The target is CowN, an N(2)-fixation sustaining protein from Cyanobacteriota.

Target sequence: MTTEKTDRYVSFEGIDCDGKSKRLLSYIEQYLASPPHESPWLDYFRQKLRDREALGQDELYFVGSQINPMRSLFEEYNDNEALVLLQQVEEECC

Starting nanobody, numbered sequentially along its chain: EVQLVESGGGLVQAGGSLRLSCAASGFALHKGNVDWYRQAPGKQRVVVASIDDGDFPTYSNSVKGRFTISRDNAKNTVYLQMNSLKPEDTAVYYCAAFLNDKKKRRGGFYWGQGTQVTVSS

Backbone model:
């Protein structure tokens, strides 16, 4: 399938909101597969990813709806790279 | 402090309609996502509808086209309009909301007590 099915919520000049959102979900999935330590946010995100599939939500929609939980998880795991990416999506795409 | 209260459940014949309400106190519902879940007897709780802070709804395949989620910000309430009800829709329905607290470390996922919906044939 082509990339033209991806919706854009902000200006398309210089911003890849869908790509950044996919990367953020990749961070979450990696933590769920191999968490540095236990966190209540792991069970939370397992449920929310199941909900996303059941509801047919795209990646950007999911990230926009989960910004504060994602920030909490990335802060707990001290993932500064993920925090920067999350902030970019929050500021540029939401 | 924070409460979600579901209402509007009841007994209805198949093909009928019900409108559920989820009224919040202690925070503003328009600042976050509100989900409706249901739990049928002996089953796991599953999501059926979601509305985000931009009022964009999403639905599970089992209810799409029959259920409509909406928000009334003036009343701090989210609704689930359920049409063309089937016996399979019988469940306790829960609303849940994420508290969008500006404090970065504080996220909360709040549940109501549930409202029973029973659809008879």
């Amino acid at each position: 399938m082509t990339t033209e099915k991806t919706d854009r919520y902000v200006s398309f000049e210089g911003i890849d909101c869908d790509g950044k959102s996919k990367r953020l979900l990749s961070y979450i999935e990696q933590y769920l597969a191999s968490p540095p330590h236990e966190s209540p946010w792991l069970d939370y995100f397992r449920q929310k990813l199941r909900d996303r599939e059941a509801l047919g939500q795209d990646e950007l929609y999911f990230v926009g709806s989960q910004i504060n939980p994602m920030r909490s998880l990335f802060e707990e795991y001290n993932d500064n790279e993920a925090l920067v990416l999350l902030q970019q999506v929050e500021e540029e795409c939401c | 402090e924070v409460q979600l209260v579901e209402s509007g459940g009841g007994l209805v014949q198949a093909g009928g309609s019900l409108r559920l309400s989820c009224a919040a106190s202690g925070f503003a519902l328009h600042k976050g996502n509100v989900d409706w879940y249901r739990q049928a007897p002996g089953k796991q709780r599953v999501v059926v509808a979601s509305i985000d802070d931009g009022d964009f709804p999403t639905y599970s395949n089992s209810v799409k086209g029959r259920f409509t989620i909406s928000r009334d910000n003036a009343k701090n309430t989210v609704y689930l309009q359920m049409n063309s009800l089937k016996p399979e829709d019988t469940a306790v329905y829960y609303c849940a909301a994420f508290l969008n607290d500006k404090k970065k470390r504080r996220g909360g996922f709040y549940w109501g007590q549930g409202t029973q919906v029973t659809v008879s044939s």

All structures here, and all judgments that a substitution strengthens, weakens or preserves binding, are computed rather than measured.

## Step 1: Position 33

Changing the binder's Asn33 to Gln, in CDR1, is expected to hurt. Asparagine rests against target Ser65, whereas glutamine only grazes target Lys48, Ser65 and Gln66. The amide is the same but sits one methylene farther out, where it apparently finds no firm partner. The starting design remains the current lead.

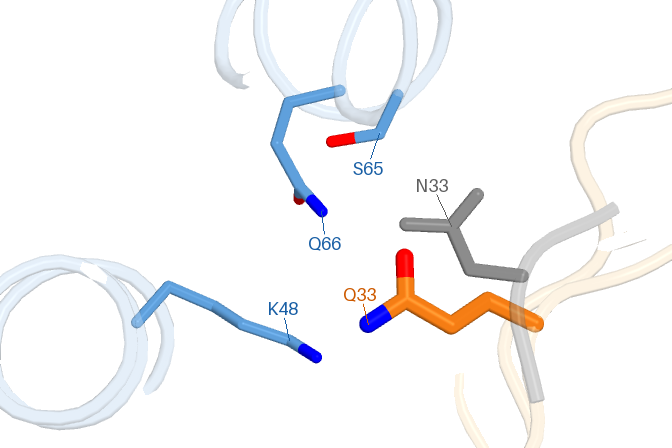
Asn33 to Gln near target Lys48, Ser65 and Gln66, with the old side chain gray, the new one orange and target residues blue. Each close-up shows one of several predicted models, with close polar atoms joined by dashes; a bond that most other predictions lack is treated as absent in the text.

## Step 2: Positions 105 and 107

With Arg105 to Asn and Gly107 to Pro, both in CDR3, predicted binding is improved. Neither position touches the target consistently before or after, so contacts do not explain the gain. Proline restricts a backbone that glycine leaves flexible and may steady the loop, but removing arginine's positive charge could also matter. Both substitutions enter the current lead.

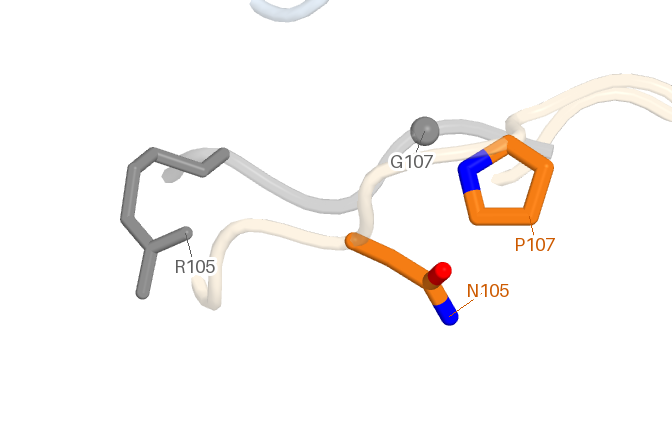
Arg105 to Asn and Gly107 to Pro, with no target residue near enough to show.

## Step 3: Position 59

Tyr59 to Gly, in CDR2, reduces predicted binding. The tyrosine brushes target Leu55, and glycine gives up even that. The binder shifts, and although its Asp35 moves away from the like charge of target Asp51, the relief does not compensate. Since the ring makes so little contact, its value may lie in supporting the binder's own structure. Tyr59 stays.

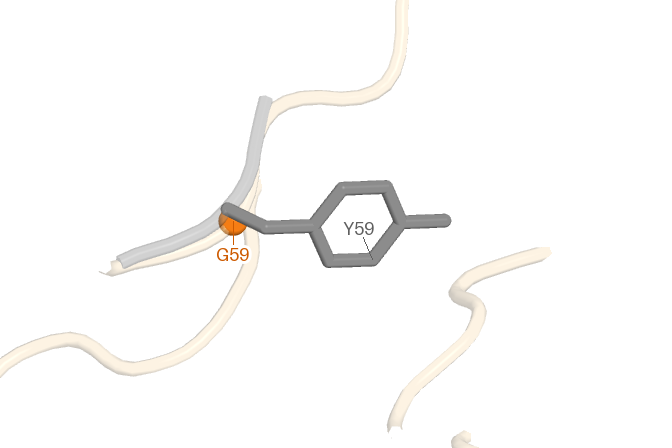
Tyr59 to Gly, with the old binder overlaid on the new pose.

## Step 4: Positions 98 and 100

The CDR3 pair Phe98 to Trp and Asn100 to Ile leaves predicted binding essentially unchanged. Phe98 lies against target Tyr44, and the larger indole also reaches target Gln47 and Lys48. Ile100 replaces a faint contact with target Asn68 by nonpolar packing against target Trp41 and Pro69.

Elsewhere, binder Asn105 gains a backbone hydrogen bond to target Trp41 and a hydrogen bond to target Ser72, but binder Phe109 leaves target Tyr44. Added contacts need not bring a net benefit, and the pair is not kept.

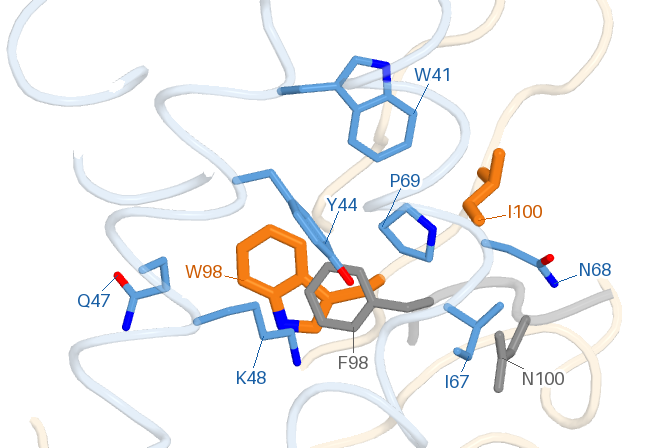
Phe98 to Trp and Asn100 to Ile among target residues including Trp41, Tyr44, Gln47, Lys48 and Pro69.

## Step 5: Positions 101 and 104

Asp101 to Gln with Lys104 to Asn is expected to hurt. Both replace a CDR3 charge with a neutral amide. Lys104 loses its salt bridge to target Glu75, while position 101 has no lasting target contact in either form. The bridge is the visible loss, but an effect of either substitution on the loop itself could be responsible. The current lead stands.

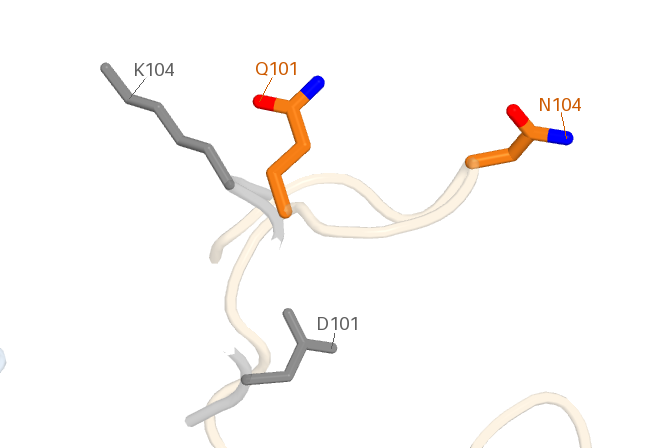
Asp101 to Gln and Lys104 to Asn, with the old binder superimposed on the new pose.

## Step 6: Positions 102 and 104

Predicted binding holds about level after Lys102 to Tyr and Lys104 to Tyr. Neither tyrosine engages the target steadily, and neither does the original Lys102. The salt bridge from binder Lys104 to target Glu75 disappears again, which suggests that it is dispensable and does not by itself explain step 5. Both lysines are retained.

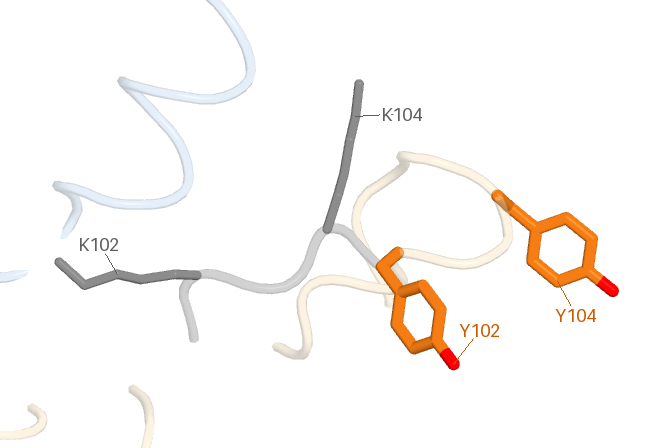
Lys102 to Tyr and Lys104 to Tyr, with no target residue close enough to appear.

## Step 7: Position 52

Asp52 to Asn, in CDR2, is expected to help greatly. In the current lead the aspartate only skims target Tyr61, whereas asparagine hydrogen bonds to the backbone of target Ser65. Other contacts follow: binder Asp53 hydrogen bonds to target Asn68, and binder Thr58 and Asn100 settle against target Leu55 and Pro40, respectively.

The two side chains are nearly the same size, but the amide is neutral and can donate a hydrogen bond. That probably lets it sit against the target's backbone without the cost of burying a charge. Asn52 is carried forward.

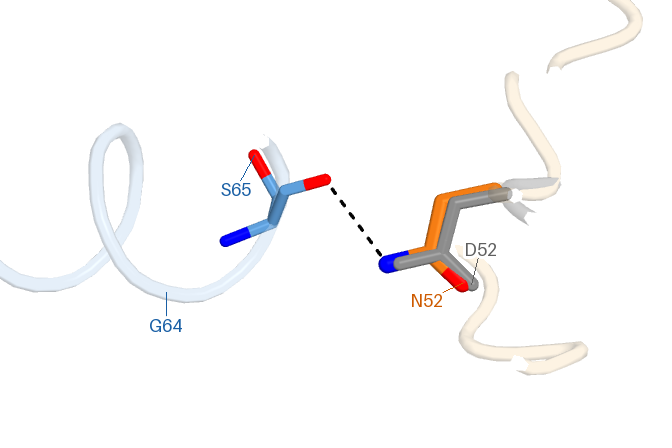
Asp52 to Asn beside target Gly64 and Ser65.

## Step 8: Positions 56 and 58

Together, Phe56 to Tyr and Thr58 to Ser sharply reduce predicted binding. Either ring at CDR2 position 56 lies against target Tyr61, and Tyr56 adds a backbone hydrogen bond to it. Thr58 fits against target Leu55, Gln57 and Tyr61; serine keeps the tyrosine contact and hydrogen bonds to the glutamine, but loses the leucine.

The binder moves, bringing its Pro107 onto target Trp41 while parting its Asp53 from target Asn68 and its Phe98 and Asn100 from target Pro40. Threonine's methyl group may help seat the binder, though the substitutions cannot be separated here. Neither is kept.

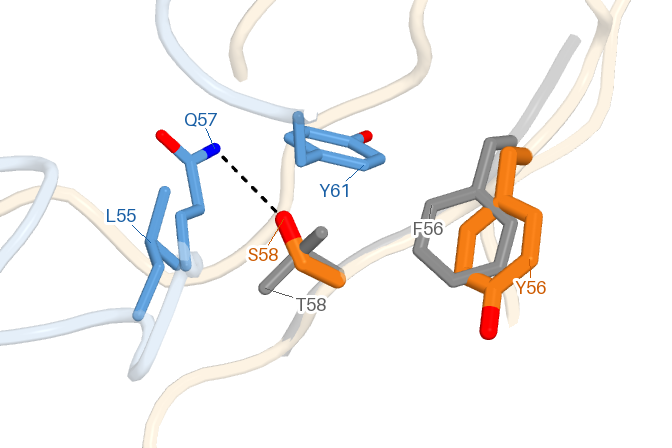
Phe56 to Tyr and Thr58 to Ser with target Leu55, Gln57 and Tyr61.

## Step 9: Positions 33 and 109

Asn33 to Trp with Phe109 to Thr makes little difference to predicted binding. By now, Asn33 contacts target Tyr44 and hydrogen bonds to target Lys48. Tryptophan instead spreads across target Lys48, Gln57, Ser65 and Gln66. In CDR3, Phe109 covers target Tyr44 and Gln47, while the small threonine scarcely reaches the tyrosine.

In a shifted pose, CDR2 gains hydrogen bonds to target Ser65, Tyr61 and Gln57, but binder Asp53, Thr58 and Phe98 lose their respective interactions with target Asn68, Leu55 and Pro40. Gains and losses plausibly cancel, and the current lead is retained.

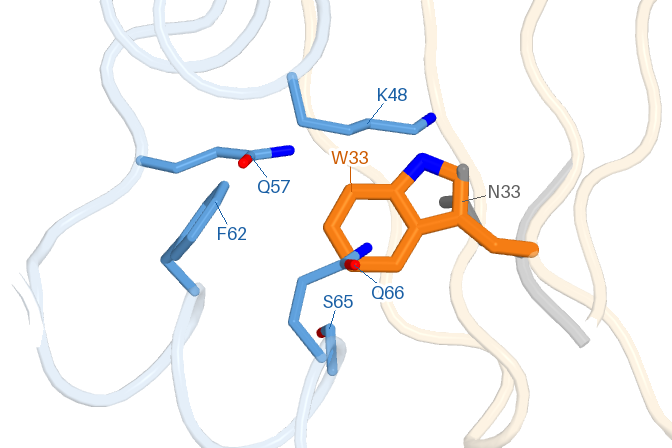
Asn33 to Trp amid target Lys48, Gln57, Phe62, Ser65 and Gln66.

## Step 10: Positions 33 and 35

The CDR1 combination of Asn33 to Leu and Asp35 to Arg is expected to hurt badly. The variant cannot be placed reliably on the target, so only the old contacts offer clues. Asp35 forms a salt bridge with target Lys48, though it also lies near target Asp51. Arginine might suit that acid, but would confront the lysine with another positive charge, and leucine cannot replace Asn33's hydrogen bond. Poor complementarity to target Lys48 is a likely cause, and both substitutions are dropped.

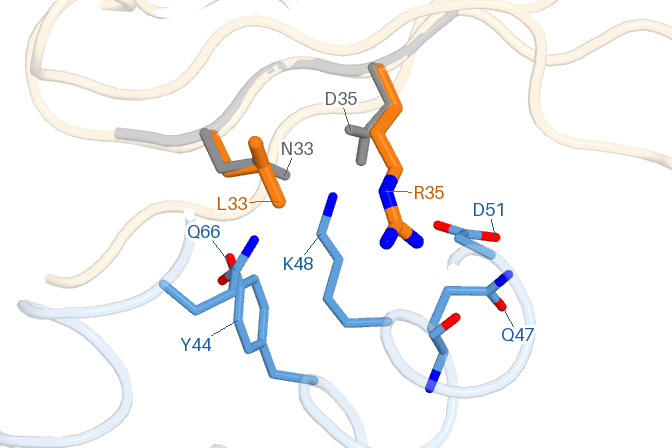
Asn33 to Leu and Asp35 to Arg, laid onto the earlier pose beside target Tyr44, Gln47, Lys48, Asp51 and Gln66.

## Step 11: Position 33

Predicted binding is reduced by Asn33 to Asp. The acid turns the hydrogen bond with target Lys48 into a salt bridge and hydrogen bonds to target Gln66, but leaves target Tyr44. As the binder repositions, CDR2 gains hydrogen bonds to target Tyr61 and Ser65, while binder Asp53 loses its bond to target Asn68 and binder Phe98 lifts off target Pro40 and Trp41. An attractive charge pair seems not to repay the disruption elsewhere. Asn33 stays.

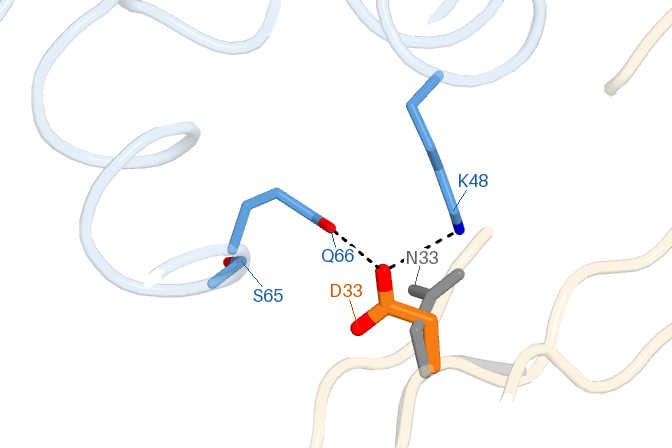
Asn33 to Asp near target Lys48, Ser65 and Gln66.

## Step 12: Position 54

Gly54 to Glu, in CDR2, is expected to help. Glycine has no stable target contact, and glutamate makes only a glancing one with target Asn68, too little to explain the gain. Replacing glycine may limit the loop's flexibility, and a charged side chain should be comfortable at the edge of an interface. Glu54 joins the current lead.

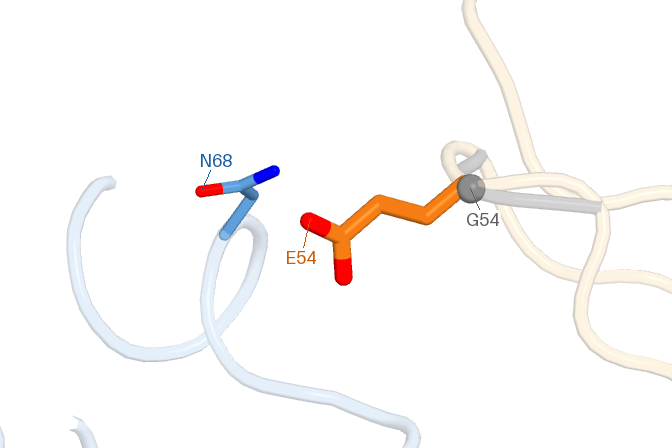
Gly54 to Glu next to target Asn68.

## Step 13: Position 109

After Phe109 to Ile, predicted binding falls. Isoleucine still meets target Tyr44 but lacks the ring's contact with target Gln47. The pose changes, adding hydrogen bonds to target Ser65, Tyr61 and Gln57. However, binder Asn33 loses its hold on target Tyr44 and Lys48, and framework Tyr37 loses its hydrogen bond to target Gln47. Hydrophobicity alone appears insufficient here, so the ring's reach or flat shape may matter. Phe109 is retained.

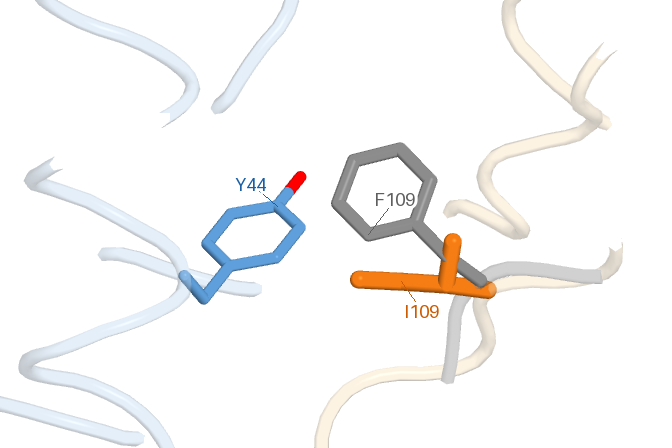
Phe109 to Ile against target Tyr44.

## Step 14: Position 56

Phe56 to Leu is expected to be roughly neutral. The phenyl ring rests on target Tyr61, whereas leucine leans on target Ser65, and binder Asp53 no longer packs closely with target Asn68. The new contact apparently makes up for what is lost, suggesting that an aromatic ring is not essential here. The current lead keeps Phe56.

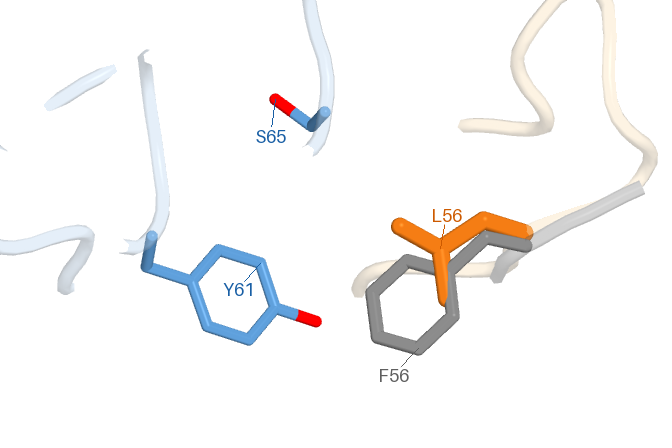
Phe56 to Leu with target Tyr61 and Ser65.

## Step 15: Positions 33 and 100

Pairing Asn33 to Asp with Asn100 to Gln lowers predicted binding. Asp33 again bridges to target Lys48 and bonds to target Gln66 while leaving target Tyr44. Asn100 sits against target Pro40 and Trp41; the longer glutamine keeps the tryptophan, trades the proline for target Asn68 and hydrogen bonds to target Ser72.

CDR2 gains hydrogen bonds to target Tyr61 and Ser65 but loses those acquired in step 7, and binder Tyr37 loses its packing with target Gln47. The resemblance to step 11 suggests that Gln100 does not rescue Asp33. Neither is adopted.

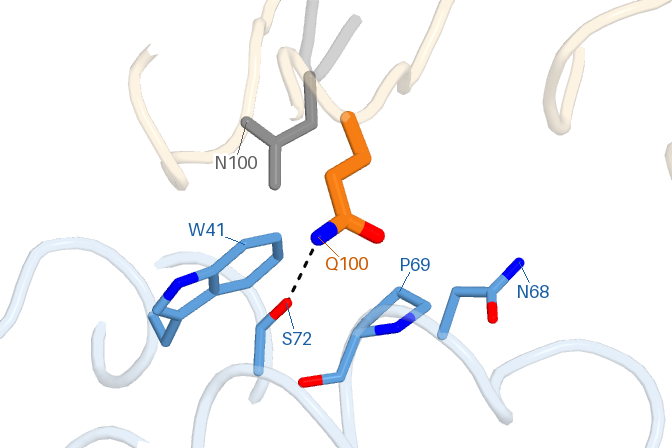
Asn100 to Gln among target Trp41, Asn68, Pro69 and Ser72.

## Step 16: Positions 59 and 109

A large drop in predicted binding follows Tyr59 to Trp and Phe109 to Arg. Either ring at position 59 merely brushes target Leu55. Arginine preserves the contact with target Gln47 but loses target Tyr44. Also gone are binder Tyr37's hydrogen bond to target Gln47 and the packing of binder Asp53 and Thr58 with target Asn68 and Gln57, respectively. Given step 13, replacing the ring at 109 with a charged chain is the likelier cause, although Trp59 may contribute. The pair is discarded.

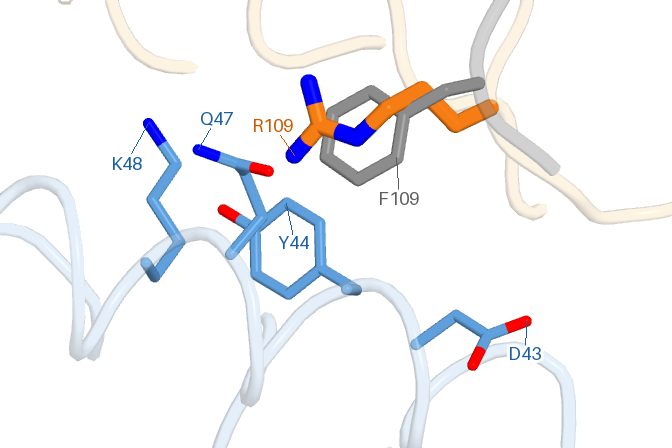
Phe109 to Arg near target Asp43, Tyr44, Gln47 and Lys48.

## Step 17: Positions 33 and 58

Asn33 to Asp with Thr58 to Ser is expected to hurt severely. Asp33 repeats its exchange of contacts from step 11. Ser58 hydrogen bonds to target Gln57 but gives up threonine's packing with target Leu55, Gln57 and Tyr61.

The binder shifts, gaining hydrogen bonds through its Phe56 and Asn105 while losing those from step 7 and the packing of its Tyr37 with target Gln47. The drop is larger than with Asp33 alone, which, together with step 8, casts suspicion on Ser58, though it is never tested by itself. The current lead stands.

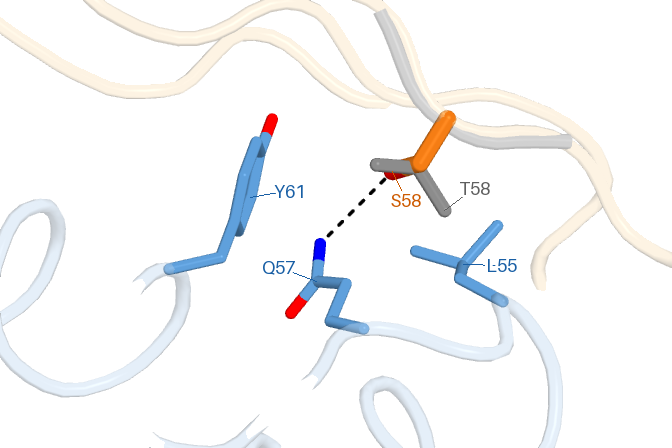
Thr58 to Ser beside target Leu55, Gln57 and Tyr61.

## What the target wants from a binder

The best design is the one from step 12, carrying Asp52 to Asn, Gly54 to Glu, Arg105 to Asn and Gly107 to Pro. Its predicted binding is much improved over the start, and its interface is modelled with confidence.

Final sequence: EVQLVESGGGLVQAGGSLRLSCAASGFALHKGNVDWYRQAPGKQRVVVASINDEDFPTYSNSVKGRFTISRDNAKNTVYLQMNSLKPEDTAVYYCAAFLNDKKKNRPGFYWGQGTQVTVSS

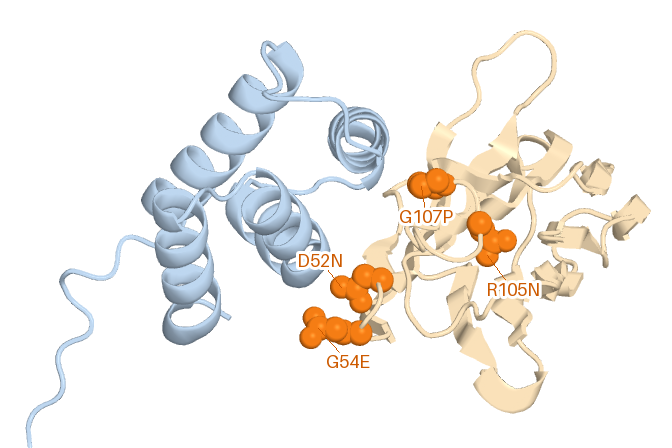
The final complex, with the target pale blue, the binder pale orange and side chains that differ from the start as orange spheres.

The predictions favor neutral amides at two binder positions: Asn52 against the backbone of target Ser65, and Asn33 beside target Tyr44 and Lys48. Around them, binder Asp35 pairs with target Lys48, binder Asp53 hydrogen bonds to target Asn68, and framework Tyr37 bonds to target Gln47 and Asp51.

They also favor keeping the target's nonpolar surfaces covered. Binder Phe98, Asn100, Pro107 and Phe109 share the patch formed by target Pro40, Trp41 and Tyr44, with a ring preferred at 109. Binder Thr58 spans target Leu55, Gln57 and Tyr61, and framework Val47 lies against target Asp51 and Leu55. Binder position 56 accepts phenylalanine or leucine. Loop positions with little direct contact matter too, with glutamate preferred to glycine at 54 and tyrosine to glycine at 59.

On these predictions, a binder should avoid aspartate at 33 or 52, glutamine at 33 and isoleucine at 109. Arginine at 35 or 109 and serine at 58 are suspect, though seen only in pairs. New hydrogen bonds and salt bridges are not expected to help when they come with a shift that undoes the existing fit.